# Side-chain chemistry of a minibinder against an ATP synthase delta/epsilon domain

## The site

A surface built largely of β-strands poses a mixed chemical problem. Its nonpolar side chains offer area to bury, but they lie among backbone groups, polar side chains and carboxylates that are costly to remove from water without supplying new partners. The target here is such a surface, on a Bacteroidota protein containing the N-terminal domain of the ATP synthase F1 delta/epsilon subunit. All structures and binding outcomes below are computed predictions, with no measurement behind them.

Target sequence: MEVHIISPEGDVFQGTADAVFLPGTLGGFEVLDGHAPLVSTLGKGQVLVRRAAGFSDARMREGLAPQGEGTELSLEVSSGVAQTSEGRLTVLID

Starting binder: SIPPDVPQVAGLDPDDPVEREMAKRVLREALEILRRFIARAGGRSAEEGRRVRRRTRASLDAL

Modelled complex:
């Protein structure tokens, strides 16, 4: 699954992931490859990006460091929007 | 039944009248957030600012 995470200041993450957990305002949820098109607003929490193969081929903002033996990336969010379309998850965070 | 090509708000049933009204509120909030992103879009350069605005505008237009 292709994932783009952006903020008003610029790009945050560009790469592939197996799953992304999102802190939706109606409750947390996880996006997997092959899901139906959806949209949500995001509240305060953390976006968790998981990839078993790691993130060596991803582009990410400096200062981000994957955990869980390089398979998990956590980002803090205060607000945002998540949207899927055509096999791509786009997350706008603030 | 759900119309094709209409994105669903995560966690809500569009066939439930109460949850459909909640979904409309979420979509309005999403639109306002996206408009604020466009207004604040910048970056380290003018080109990065234009790219962020273009990507945010595409998300807004898909709603």
């Amino acid at each position: 699954m292709e994932v783009h995470i952006i903020s008003p200041e610029g790009d945050v993450f560009q790469g592939t992931a197996d799953a992304v957990f999102l802190p939706g305002t109606l409750g947390g949820f996880e996006v997997l490859d092959g899901h139906a098109p959806l949209v949500s607003t995001l509240g305060k929490g953390q976006v968790l990006v998981r990839r078993a193969a790691g993130f060596s081929d991803a582009r990410m903002r400096e200062g981000l460091a994957p955990q869980g033996e390089g398979t998990e990336l956590s980002l803090e969010v205060s607000s945002g929007v998540a949207q899927t379309s055509e096999g791509r998850l786009t997350v706008l965070i603030d | 039944s759900i119309p094709p090509d209409v994105p669903q708000v995560a966690g809500l049933d569009p066939d439930d009248p109460v949850e459909r009204e909640m979904a409309k509120r979420v979509l309005r909030e999403a639109l306002e957030i996206l408009r604020r992103f466009i207004a604040r879009a910048g970056g380290r350069s003018a080109e990065e600012g234009r790219r962020v605005r273009r990507r945010t505008r595409a998300s807004l237009d898909a709603l």

The binder has 63 residues, with an extended amino-terminal loop and two helices. In the starting model, binder Q8 and A10 form backbone hydrogen bonds with the target segment running from P37 to V39. Helix 1 lies across target L26, T41, V81 and L92 and reaches the loop containing P8 and E9. Helix 2 runs past target I6, D11 and Q83. Each candidate carries one swap in the binder and is compared with the template, meaning the best design up to that point.

## The amino-terminal loop and the start of helix 2

Mutant S1G is predicted to preserve target binding. Neither serine nor glycine at the binder's first position keeps a stable contact with the target, so removing the hydroxymethyl side chain takes nothing evident from the interface. The starting design remains the template.

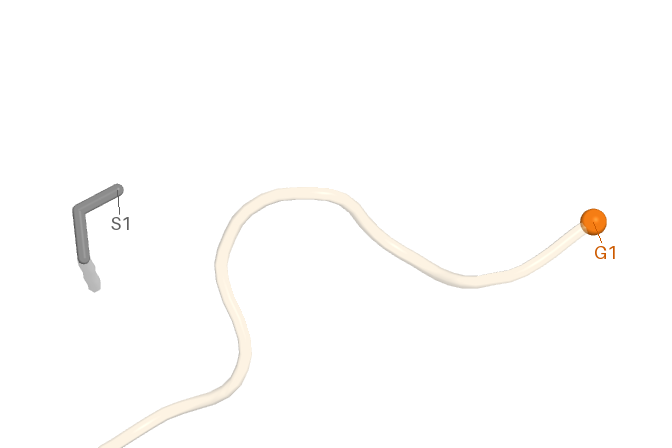
S1G, with the old binder overlaid on the new pose and no target residue near enough to draw; close-ups show the old side chain in gray, the new one in orange and target residues in blue. Here and below, any dashes link polar atoms that lie close in one sampled model; the text follows the consensus of the predictions, so the two can differ.

Computed against the template, V9M is flat for binding. Valine in this binder loop only grazes target L26 and V39, whereas the longer, flexible methionine settles against V39. Elsewhere, binder M22 gains contact with target L26 while binder V26 loses target T41. Nonpolar contact appears to be redistributed with little net gain, and the swap is not kept.

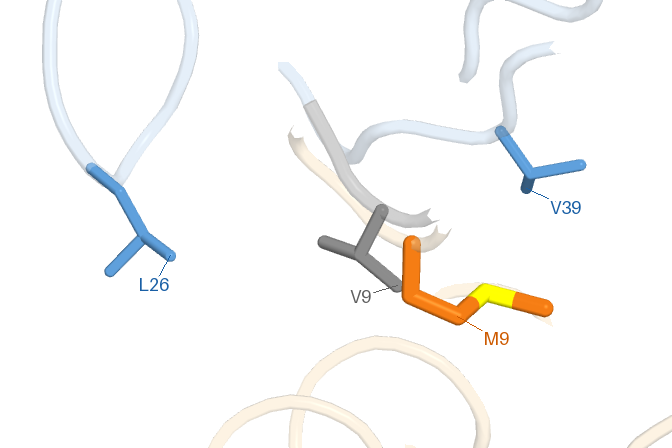
V9M beside target L26 and V39.

In this binder, R44G does not appreciably alter predicted binding. The arginine, near the start of helix 2, makes only marginal contact with target E9, and glycine has no persistent partner. A positive charge that is merely near an acidic residue seems to contribute little. The template is unchanged.

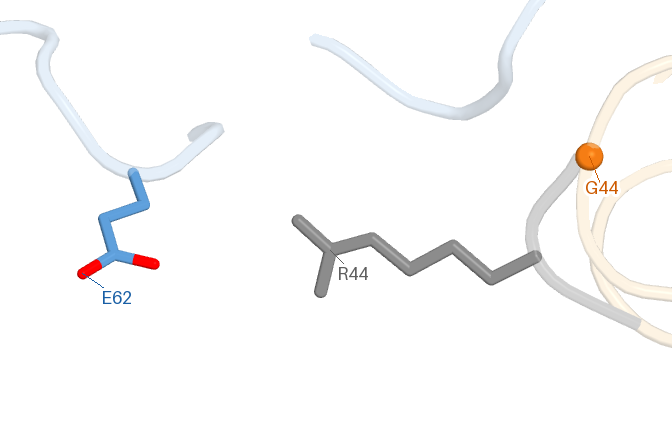
R44G, shown with target E62.

## Helix 2 and the turn beside target P8

Once R55L is made, the binder is predicted to grip the target far more tightly than the template does. Arginine at this helix 2 position rests against target I6; leucine instead lies against Q83, and the pose shifts. Binder F37 gains target I6, binder A41 meets P8, and binder S45 forms a hydrogen bond to the backbone of S7. In exchange, binder L34, F37 and E48 lose their contacts with target L92, D94 and G10, respectively.

Leucine is compact, favors helices and can cover the methylene groups of a glutamine without bringing a charge into the interface. A plausible reading is that it lets both helices seat more favorably, with the benefit spread well beyond the swapped residue. R55L is carried forward into the template.

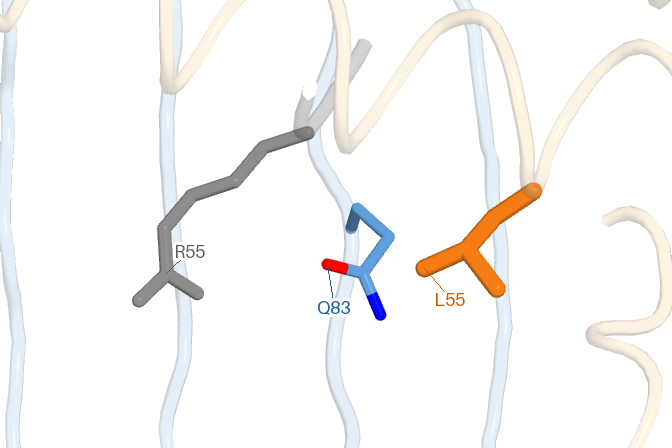
R55L and target Q83, with the old binder overlaid on the new pose.

Given G49A, the model expects essentially unaltered binding. Glycine and alanine at this helix 2 position both make only glancing contact with target L92, while binder F37 loses target I93 and binder S45 loses P8. Alanine generally stabilizes a helix relative to glycine, but no advantage emerges here, and the template retains G49.

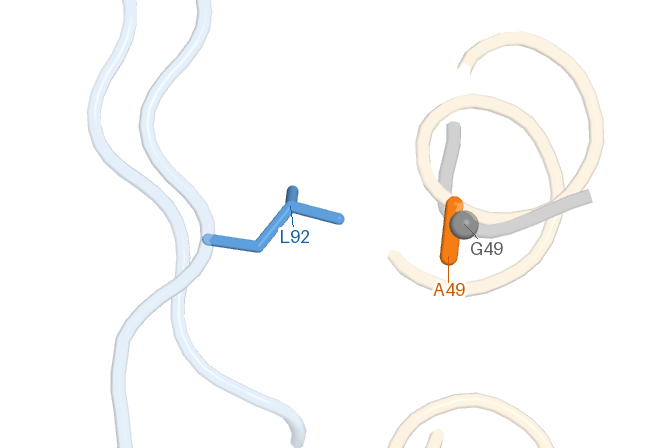
G49A beside target L92.

Mutant R40H is expected to retain about the template's binding. At the end of helix 1, the arginine leans on target P8 and forms salt bridges with E9 and D94. Histidine keeps the proline contact and gives up the bridges. These ion pairs may be worth little because water competes well for charged groups at the edge of an interface. The swap is not adopted.

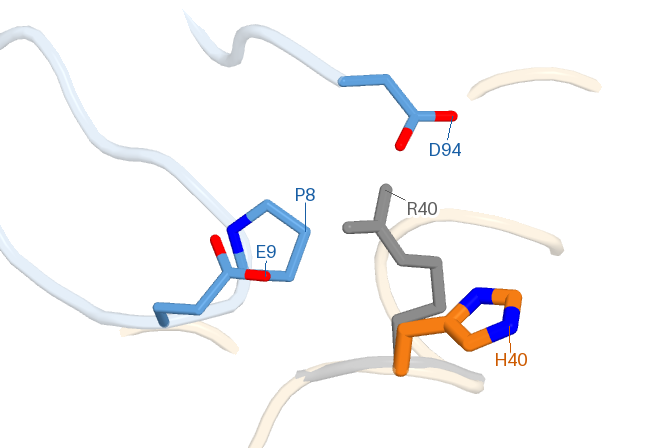
R40H with target P8, E9 and D94.

The computed outcome for S45F, relative to the template, is neutral for binding. Serine, early in helix 2, hydrogen-bonds to the backbone of target S7 and touches P8. Phenylalanine cannot make that bond and instead spreads over target I6, G10 and D11, while binder E48 gains contact with target T90. There is evidently room for a ring, but covering this partly polar patch brings no predicted gain. Serine stays.

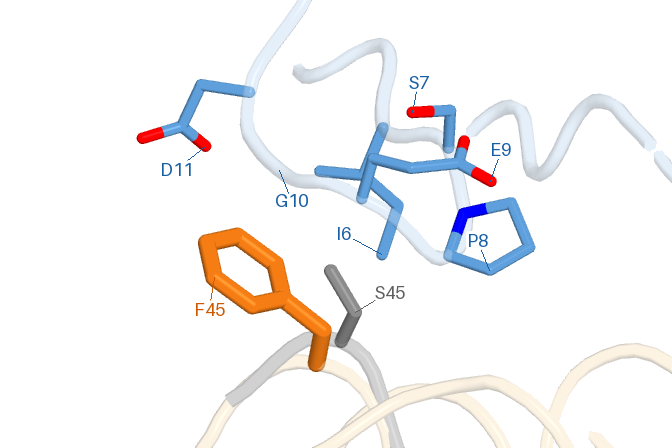
S45F beside the target stretch from I6 to D11.

In the same template, S45N leaves predicted binding about where it is. Asparagine maintains the hydrogen bond to the target S7 backbone and exchanges the P8 contact for one with I6; binder E48 again reaches target T90. Since one replacement keeps the bond and another drops it with a similar result, the bond appears optional. The template is unchanged.

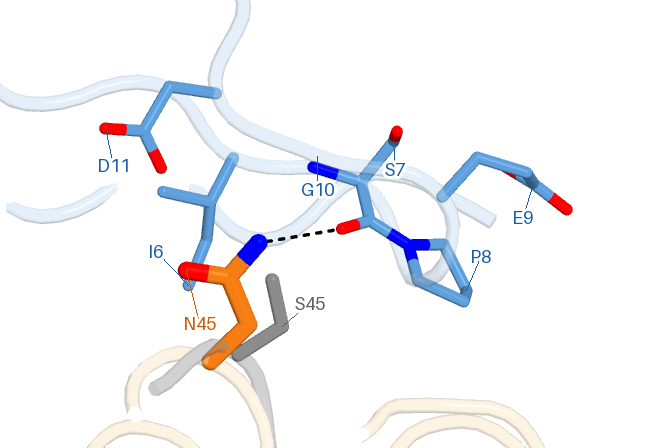
N45 of the S45N candidate and the original serine, with target residues I6 through D11.

With A41Q in place, the binder is predicted to hold the target more loosely than the template does. Alanine, in the turn between the helices, sits against target P8. Glutamine keeps that contact and hydrogen-bonds to the backbone of target S7, while binder S45 loses its own bond to that residue. Binder R40 also loses its salt bridge with target E9 and binder F37 loses I93, although binder V52 gains T90.

Each of these losses is tolerated in another candidate, so none alone explains the decline. The longer polar side chain may fit poorly in the turn, where its hydrogen bond only replaces an existing one. The template keeps alanine.

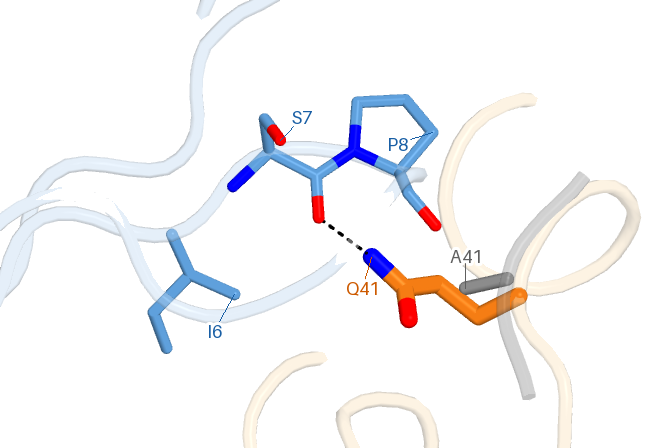
A41Q with target I6, S7 and P8.

For R40A, the model anticipates no real change in binding. Alanine still touches target P8 but cannot form the arginine's salt bridges with E9 and D94. Together with the histidine candidate, this suggests that neither length nor positive charge is required at binder position 40. The swap is not carried forward.

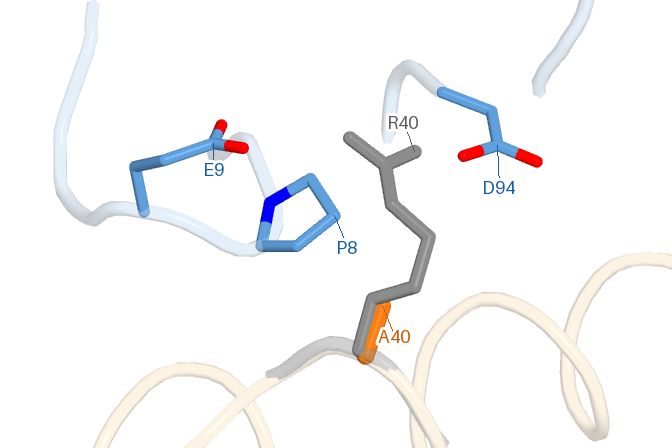
R40A near target P8, E9 and D94.

## The helical faces over the target strands

Mutant T56F is predicted to leave target binding intact, with no clear gain. Threonine in helix 2 only brushes target V39, whereas phenylalanine lies against V39, S40 and V81. Meanwhile, binder A30 loses target V81 and binder V52 loses Q83. The ring seems to win its contacts at the expense of its neighbors, and the template retains threonine.

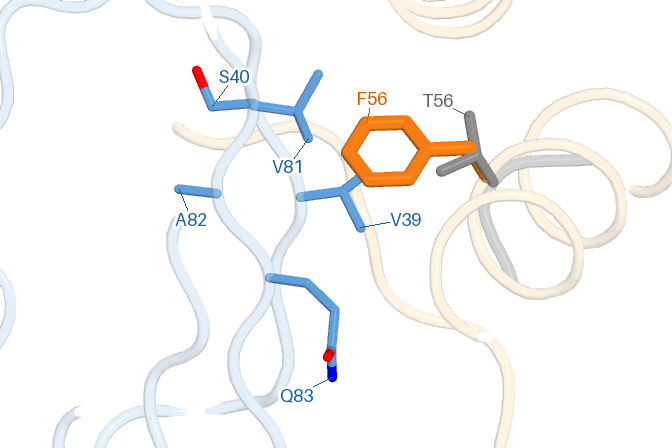
T56F with target V39, S40, V81, A82 and Q83.

Set against the template, G49P is computed to be flat for binding. Proline makes firmer contact with target L92 than glycine does, and binder V52 gains T90. However, binder L34 loses target V81, F37 loses I93, and S45 loses its hydrogen bond to the S7 backbone. Proline usually disturbs a helix, so its tolerance here may reflect a position fairly near the start of helix 2. The swap is not kept.

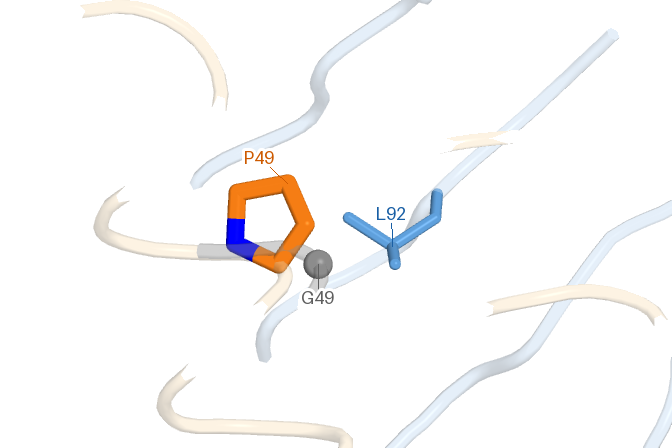
G49P beside target L92.

In this binder, S45H makes little difference to predicted binding. Histidine trades the serine's interactions with target S7 and P8 for contact with I6 and G10 and a hydrogen bond to D11. Binder E48 now touches and hydrogen-bonds to target T90, while binder F37 loses I93. Serine, phenylalanine, asparagine and histidine thus fare alike, which suggests a permissive position. The template stays as it is.

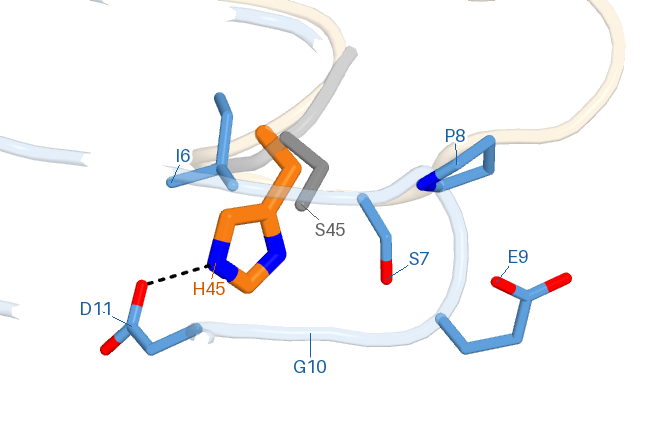
S45H alongside target residues I6 through D11.

Once L34I is introduced, the binder is expected to grip the target more tightly than the template does. Both isomers contact target V81 from helix 1, so the visible differences lie elsewhere. Binder P7 gains target Q83, and binder V52 gains a backbone hydrogen bond to Q83 and contact with T90. Binder R51 loses its hydrogen bond to Q83, and F37 loses target I93.

Isoleucine branches closer to the backbone than leucine, and this shape may adjust how the helices sit over the strands. The contacts do not establish the cause; the V52 contact with T90, for instance, also appears in candidates that do not improve. L34I joins R55L in the template.

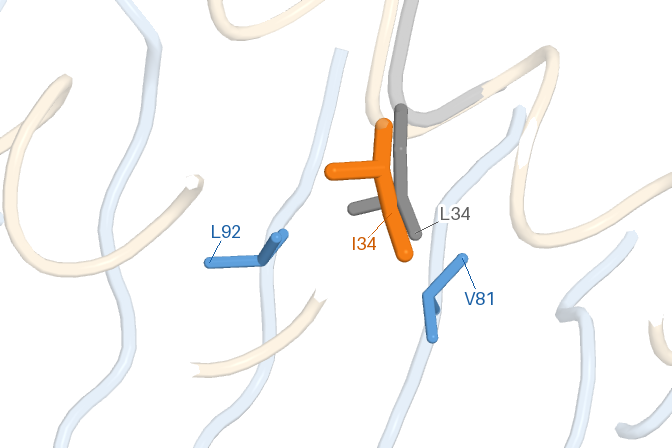
L34I with target V81 and L92.

Given L55R, the model expects greatly diminished binding. This swap restores the original arginine while keeping I34. The leucine's contact with target Q83 disappears, as does that of binder V52 with T90. Arginine instead reaches target I6, hydrogen-bonds to H4 and forms a salt bridge with D11. These polar interactions look attractive, but apparently cannot replace the seating that leucine allows. The preference for leucine therefore holds in both backgrounds, and the template keeps it.

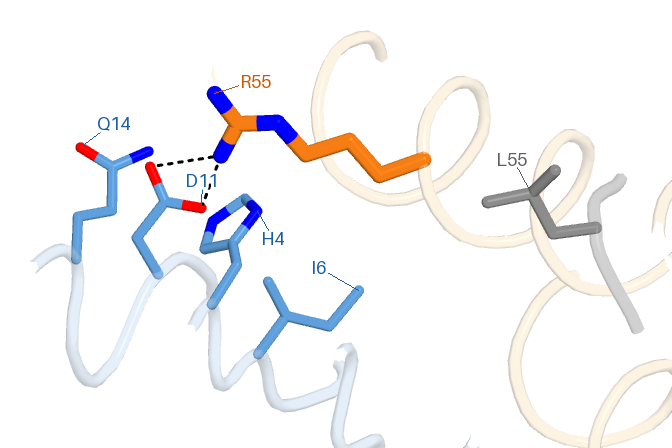
L55R with target H4, I6, D11 and Q14, the old binder overlaid on the new pose.

Mutant L27P is predicted to bind the target far less well. Leucine lies within helix 1 and rests on target V39. With proline, the model cannot place the binder reliably, so no new contacts can be assigned. Proline lacks the amide hydrogen needed in mid-helix and probably distorts this one, besides removing leucine's nonpolar reach. The two effects cannot be separated here, and the swap is discarded.

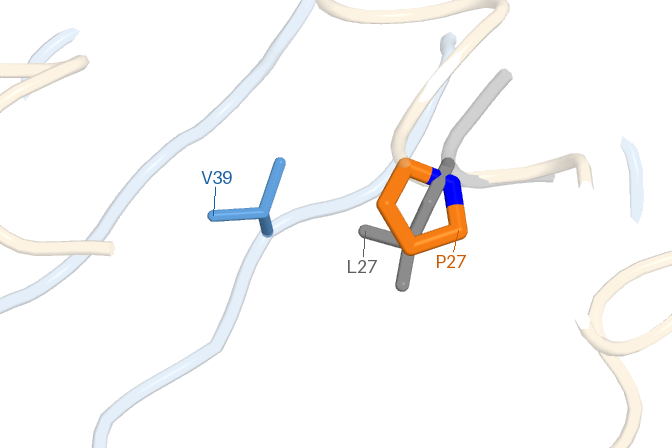
L27P and target V39.

## Charged positions at the rim

Computed against the template, R44E is neutral for binding. In this pose the arginine only skims target H4, D11 and Q14, and glutamate has no lasting target contact. As with the earlier glycine candidate, the result suggests that binder position 44 is largely peripheral. The template is unchanged.

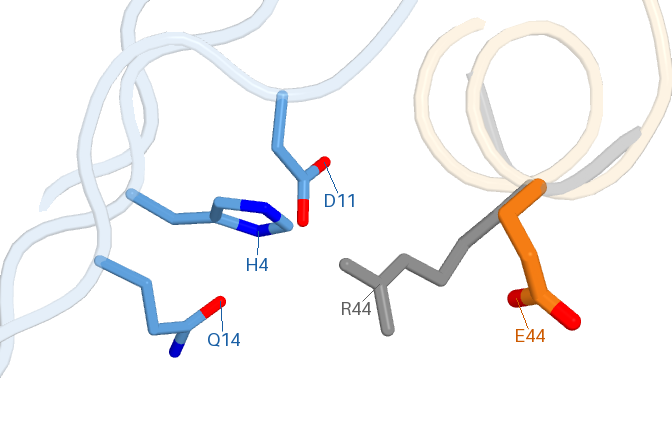
R44E near target H4, D11 and Q14.

In this binder, R40E does not noticeably alter predicted binding. Glutamate keeps the contact with target P8 but loses the salt bridges to E9 and D94 and places a negative charge near D94. Tolerance of even this reversal supports the inference that charge at position 40 is well screened by solvent. The template retains arginine.

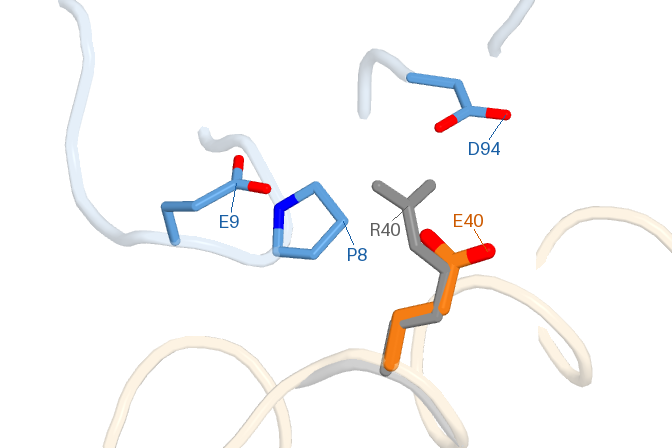
R40E with target P8, E9 and D94.

## The assembled interface

The best design overall carries R55L and L34I. It is predicted to bind far better than the starting design, and its interface is modelled with confidence.

Final binder: SIPPDVPQVAGLDPDDPVEREMAKRVLREALEIIRRFIARAGGRSAEEGRRVRRLTRASLDAL

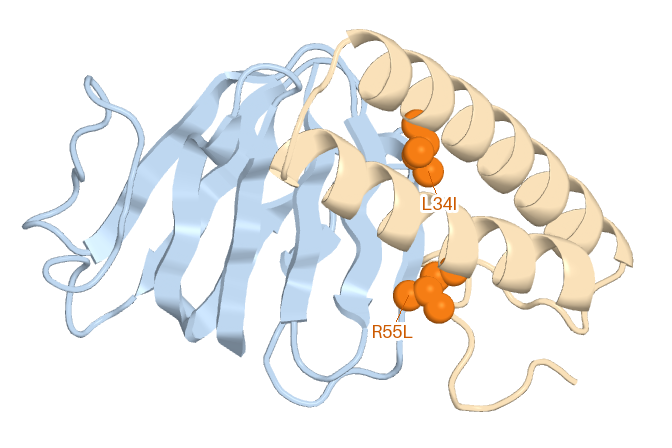
The whole final complex, with the target in pale blue, the binder in pale orange and the side chains that differ from the start as orange spheres.

In this model, binder Q8 and A10 retain their backbone pairing with the target's P37 to V39 segment, flanked by nonpolar contacts from P7 and L12. In helix 1, binder V26, L27, A30, I33 and I34 cover target L26, V39, T41 and V81, while F37 lies among target I6, S7, P8 and L92. Binder V52, L55 and T56 converge on target Q83. Many of these positions are never swapped, so their roles rest on the modelled contacts alone.

The predictions favor an uncharged, aliphatic side chain such as leucine at binder position 55, beside target Q83, and isoleucine over leucine at position 34, against target V81. They also favor helix-compatible leucine at position 27 and a small residue such as alanine at position 41, next to target P8. Positions 40, 44, 45 and 49 accept varied chemistry, and extra nonpolar bulk at 9 or 56 brings no clear benefit. The choices they disfavor are arginine at 55, proline at 27 and glutamine at 41. Overall, the predictions favor well-fitted nonpolar side chains on intact helices over additional salt bridges or hydrogen bonds at the rim.